Mutating a nanobody against the Plus3 domain of human RTF1

The starting design was a 125-residue nanobody that sat with all three CDRs against a mostly beta-stranded surface of the Plus3 domain of human RTF1, an RNA polymerase-associated protein. Every statement about binding here comes from a prediction, and the structures were likewise computed rather than measured.

Target sequence: VSLPEELNRVRLSRHKLERWCHMPFFAKTVTGCFVRIGIGNHNSKPVYRVAEITGVVETAKVYQLGGTRTNKGLQLRHGNDQRVFRLEFVSNQEFTESEFMKWKEAMFSAGMQLPTLDEINKKELSIKEALN

Starting nanobody: DVQLVESGGGLVQPGGSLRLSCAASGFTFSTSDTGWFRQAPGKEREFIGAIIVLGGGTYYADSEQGRFTISRDNSKNTLYLQMNSLRPEDTAVYYCAKNAEVPTGFGNADDYDYWGQGTLVTVSS

Numbering runs sequentially along each chain, not by an antibody scheme. In the binder's CDR1, D33 formed a salt bridge with target R83. In CDR2, L54 lay among target I39, L76, R77, H78, D81, Q82 and F85. In CDR3, V102 touched target R86, P103 met target F85, and F106 rested on target G40 and N41. Each mutant of the binder was made from, and compared with, the best design so far, called the incumbent.

The first mutant was G55S/Y59T, in CDR2. G55 had hydrogen-bonded through its backbone to target D81, while Y59 touched target H42 and bonded to target R49. The pair was expected to weaken the complex and was dropped. No reliable pose emerged, so the contacts offered no explanation, and neither mutation could be blamed alone.

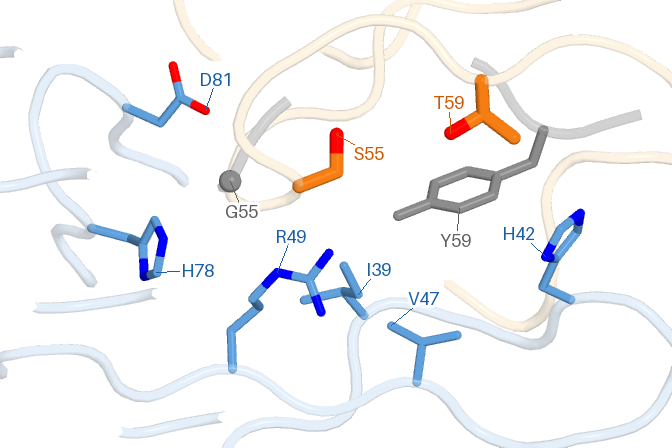
G55S/Y59T near target H42, R49 and D81, with old side chains gray, new ones orange and target residues blue. Here and below, any dashes link polar atoms that lie close in one sampled model; only those that persist from model to model count as bonds in the text.

L54F/P103Y replaced the CDR2 leucine beside target L76 and H78 and the CDR3 proline on target F85. The target was predicted to be bound better, and this mutant became the incumbent. F54 added target A51 and R83 to its neighbors but left I39. Y103 lay against target I39, R83 and F85, hydrogen-bonded to the I39 backbone, and paired its own backbone with that of target V84. Binder N99 and E101 also gained bonds to target R83. The rings probably filled more space, and removing proline freed a backbone NH, but the credit belonged to the pair.

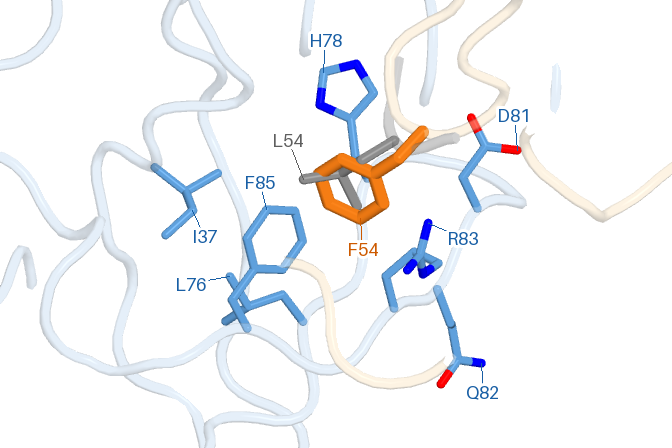
L54F among target L76, H78, R83 and F85.

Y103P restored proline in place of the tyrosine bonded to target I39 and V84. The model estimated that this probably diminished binding, so tyrosine stayed. Proline still touched target R83 and F85 but made neither bond, and binder D33 lost its salt bridge. That tentatively suggested that tyrosine contributed in its own right.

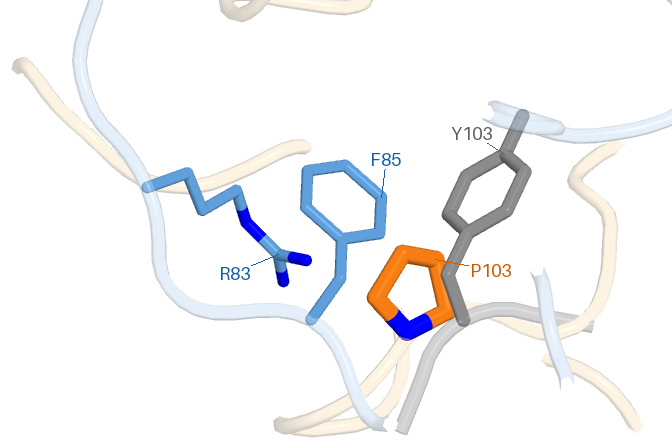
Y103P beside target R83 and F85, with the old binder laid onto the new pose.

T34V changed a CDR1 residue that had no consistent contact with the target. The binder's predicted hold tightened greatly, and V34 was carried forward. Valine made no lasting contact either, so the interface did not explain the gain. Swapping a hydroxyl for a methyl may have improved the nanobody's internal packing.

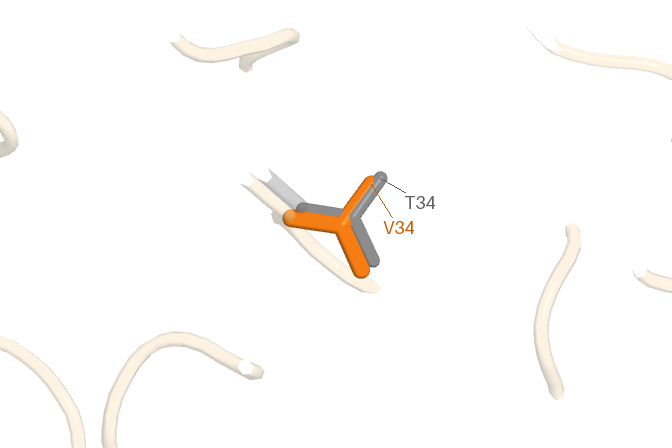
T34V, with no target residue close enough to be drawn.

F106M put a flexible chain in place of the CDR3 ring that now lay on target I39 and G40. A weaker complex was the likely, though uncertain, prediction, and the incumbent stood. Methionine only grazed those residues. Glycine leaves its backbone exposed, and a flat ring may have covered that surface better.

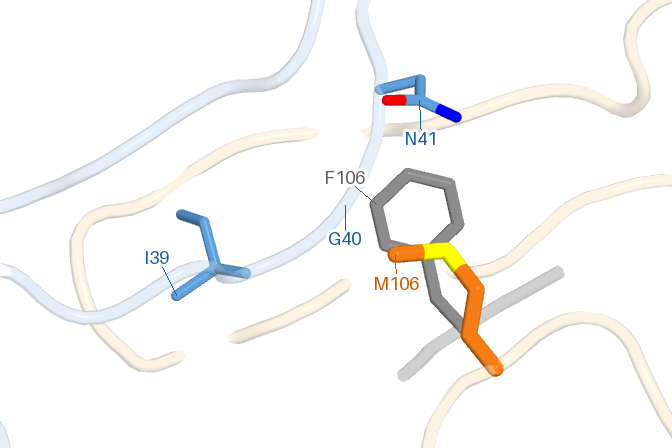
F106M near target I39, G40 and N41.

F106W enlarged the same ring over target I39 and G40. Modelled binding was far worse, and the mutation was discarded. Tryptophan bonded to the target I39 backbone and touched G40 and N41, but binder Y59 lost contact with target V47 and R49. The bulkier ring may have disturbed the surrounding fit despite its added bond.

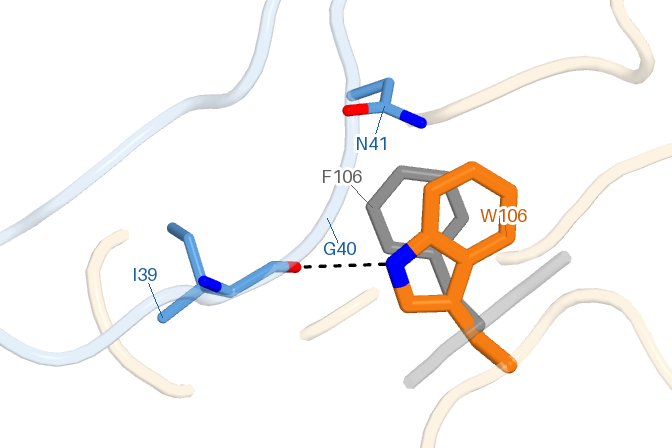
F106W beside target I39, G40 and N41.

A100S added a hydroxyl to a CDR3 residue whose backbone bonded to target R83. The model estimated sharply diminished binding, so alanine remained. The bond survived, but binder T104 came away from target R86 and F89, hinting that even a small polar addition could alter how the loop sat.

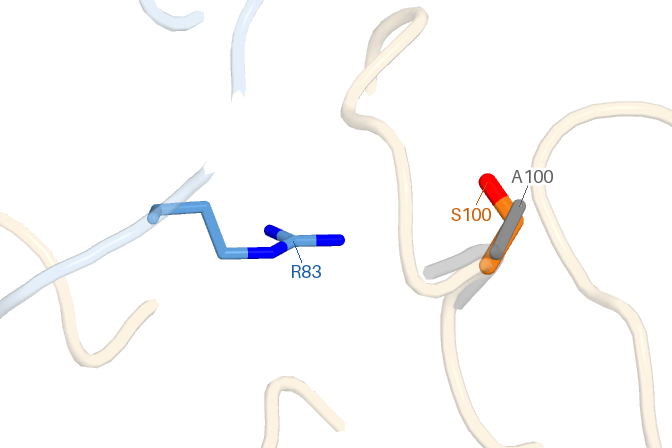
A100S next to target R83.

F54L/Y103P restored two starting residues while keeping V34. F54 had occupied the patch around target A51, L76 and R83, and Y103 had bonded to target I39 and V84. The computed hold loosened greatly, and both aromatics were retained. Leucine made backbone bonds to target R49 and D81 but lost A51 and R83, while proline merely brushed target G40 and F89. Apparently V34 could not substitute for the aromatic pair.

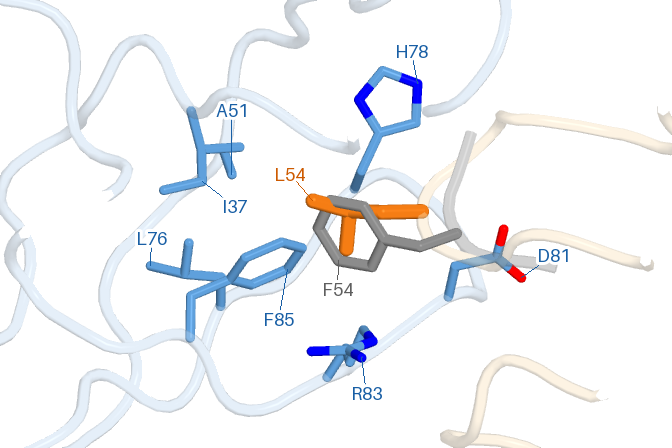
F54L among target A51, L76, H78, R83 and F85.

Y103F removed the hydroxyl from the ring lying on target I39, R83 and F85. This was expected to weaken the complex and was not kept. Phenylalanine preserved that packing and the backbone pairing with target V84, and even reached target F89, but the bond to the I39 backbone disappeared. The hydroxyl therefore seemed to matter beyond the ring itself.

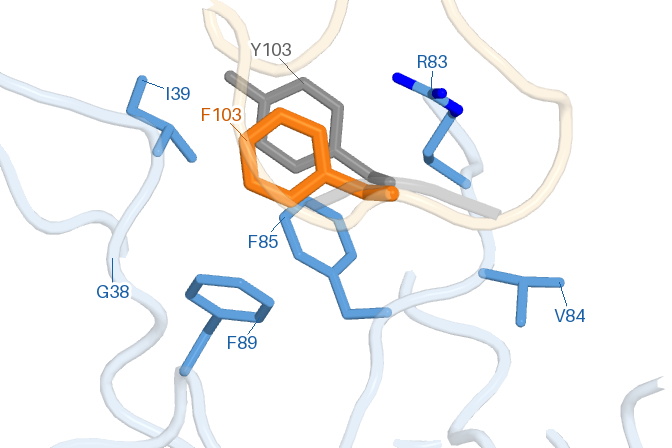
Y103F near target I39, R83, V84, F85 and F89.

F54Y added a hydroxyl to the CDR2 ring nestled against target A51, L76, H78 and F85. The target was predicted to be bound far worse, so F54 stayed. Tyrosine kept every neighbor except target A51. That end of the site was probably too tight or too nonpolar for a hydroxyl, which is costly to bury without a partner.

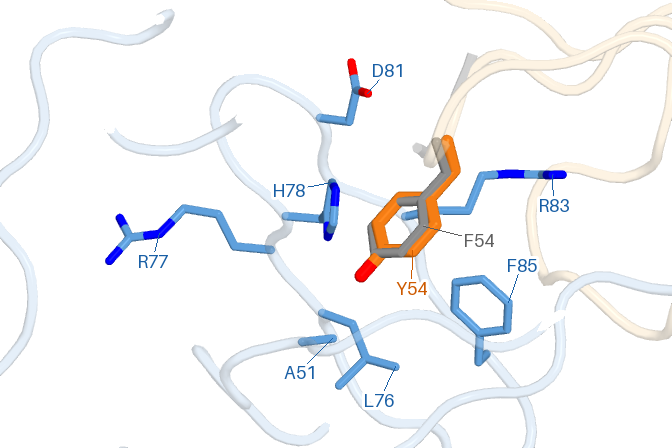
F54Y among target A51, L76, H78 and F85.

A100F/Y103I changed both the alanine bonded to target R83 and the tyrosine bonded to target I39 and V84. Estimated binding fell steeply, and the pair was rejected. The pose shifted, leaving F100 without a stable contact and I103 only skimming target R83, V84 and F85. Either crowding at 100 or the missing ring at 103 could have contributed.

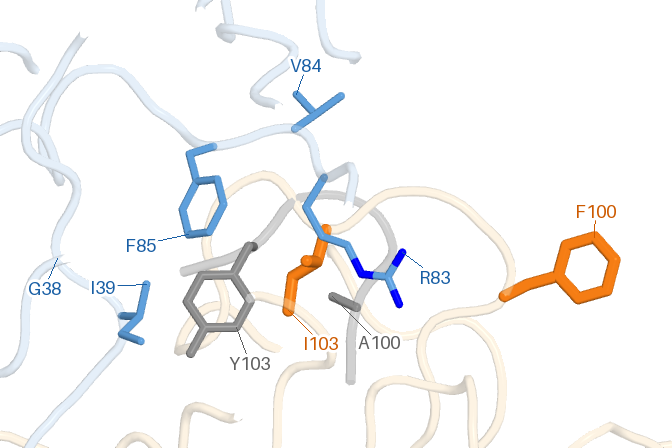
A100F/Y103I near target I39, R83, V84 and F85.

V102D placed a charge where the CDR3 valine touched target T59 and V84. The predicted hold loosened markedly, and valine was kept. Aspartate paired its backbone with target V84 but lost the packing, and the nanobody shifted. A carboxylate presumably suited this small, partly nonpolar patch poorly.

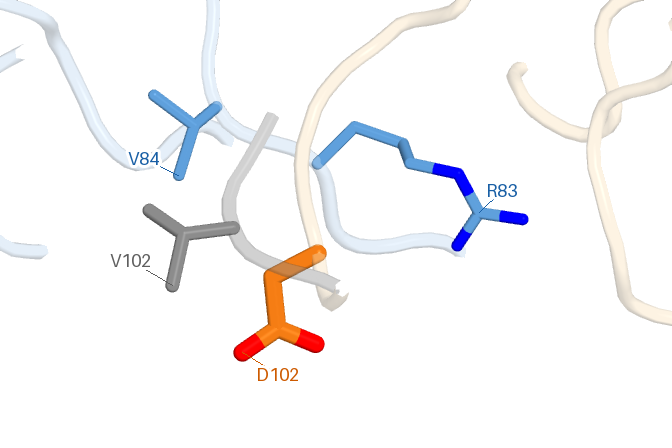
V102D near target R83 and V84, with the old binder laid onto the new pose.

Y103I, this time alone, replaced the tyrosine spanning target I39, R83 and F85. It was expected to weaken the complex greatly, leaving the incumbent in place. Isoleucine retained target R83 and F85 and the pairing with V84, but lost both packing and bonding to I39, and the pose moved. A short, branched chain seemed unable to bridge the two target strands.

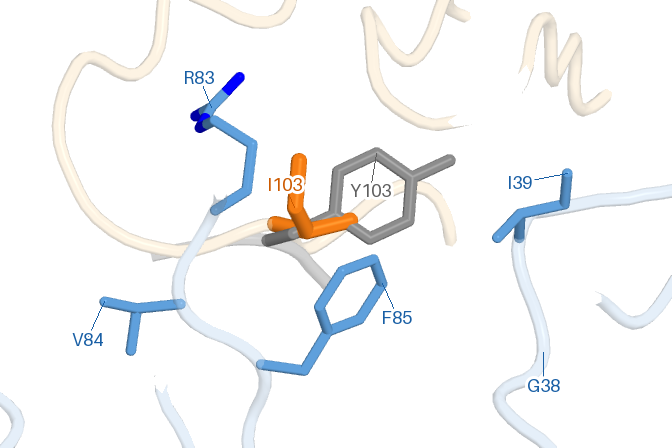
Y103I beside target I39, R83, V84 and F85.

F106Y added a hydroxyl to the ring on target I39 and G40. The target was predicted to be bound better, making this the new incumbent. Tyrosine stayed on target G40 and bonded to the N41 backbone, probably supplying a polar anchor without tryptophan's bulk. Binder Y59 moved onto target G40 and N41 and gave up its bond to target R49, so that bond, also lost in several poorer mutants, appeared dispensable.

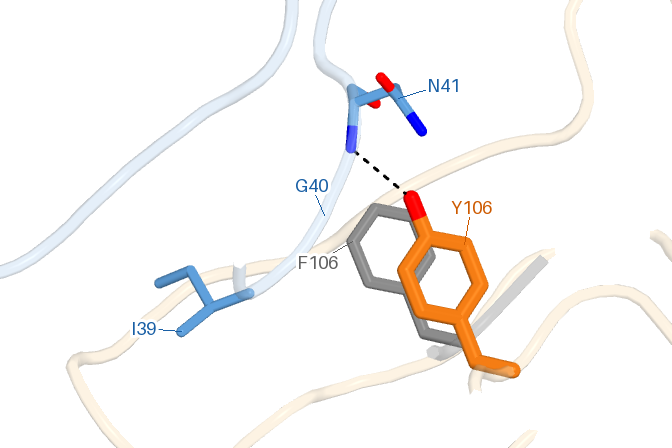
F106Y near target I39, G40 and N41.

Y106K exchanged the tyrosine on target G40 and N41 for a flexible, charged chain. The model estimated greatly diminished binding, and tyrosine remained. Lysine still bonded to the target N41 backbone but no longer covered G40, suggesting that the bond was insufficient without the ring.

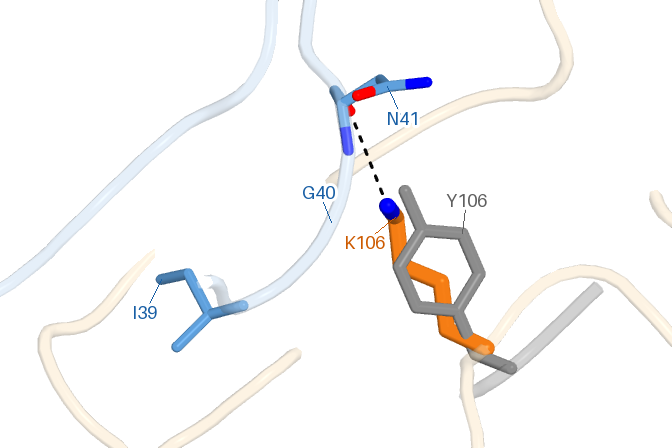
Y106K beside target I39, G40 and N41.

The best design overall was T34V/L54F/P103Y/F106Y, which had a confidently modelled interface and was predicted to bind far better than the start.

Final nanobody: DVQLVESGGGLVQPGGSLRLSCAASGFTFSTSDVGWFRQAPGKEREFIGAIIVFGGGTYYADSEQGRFTISRDNSKNTLYLQMNSLRPEDTAVYYCAKNAEVYTGYGNADDYDYWGQGTLVTVSS

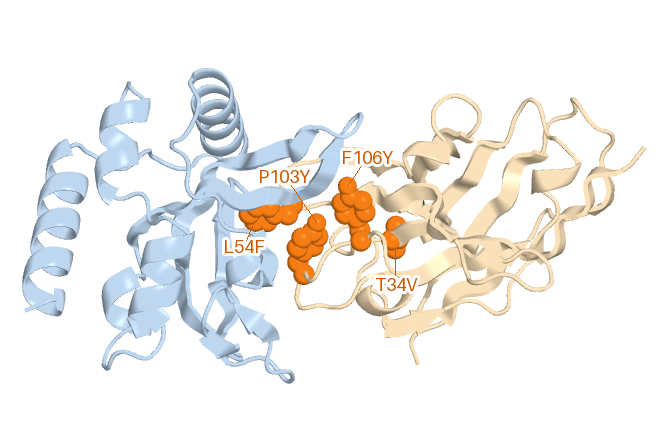
The whole final complex, with the target pale blue, the binder pale orange and the side chains that differ from the start as orange spheres.

For this target, the predictions favored three aromatic anchors on the binder. Position 54 suited phenylalanine against target A51, L76 and F85. Position 103 suited tyrosine, which bonded to the target I39 backbone while its own backbone paired with target V84 and R86. Position 106 also suited tyrosine, covering target G40 and bonding to N41. Around these, the favored design held target R83 through D33, N99 and the backbones of A100 and E101, with valine at 102 for packing and at 34 away from the interface.

The predictions argued against a hydroxyl at binder position 54 or 100, aspartate at 102, losing the ring or hydroxyl at 103, and an oversized or flexible side chain at 106. Hydroxyls were favored where they found a target backbone partner while the ring kept its packing.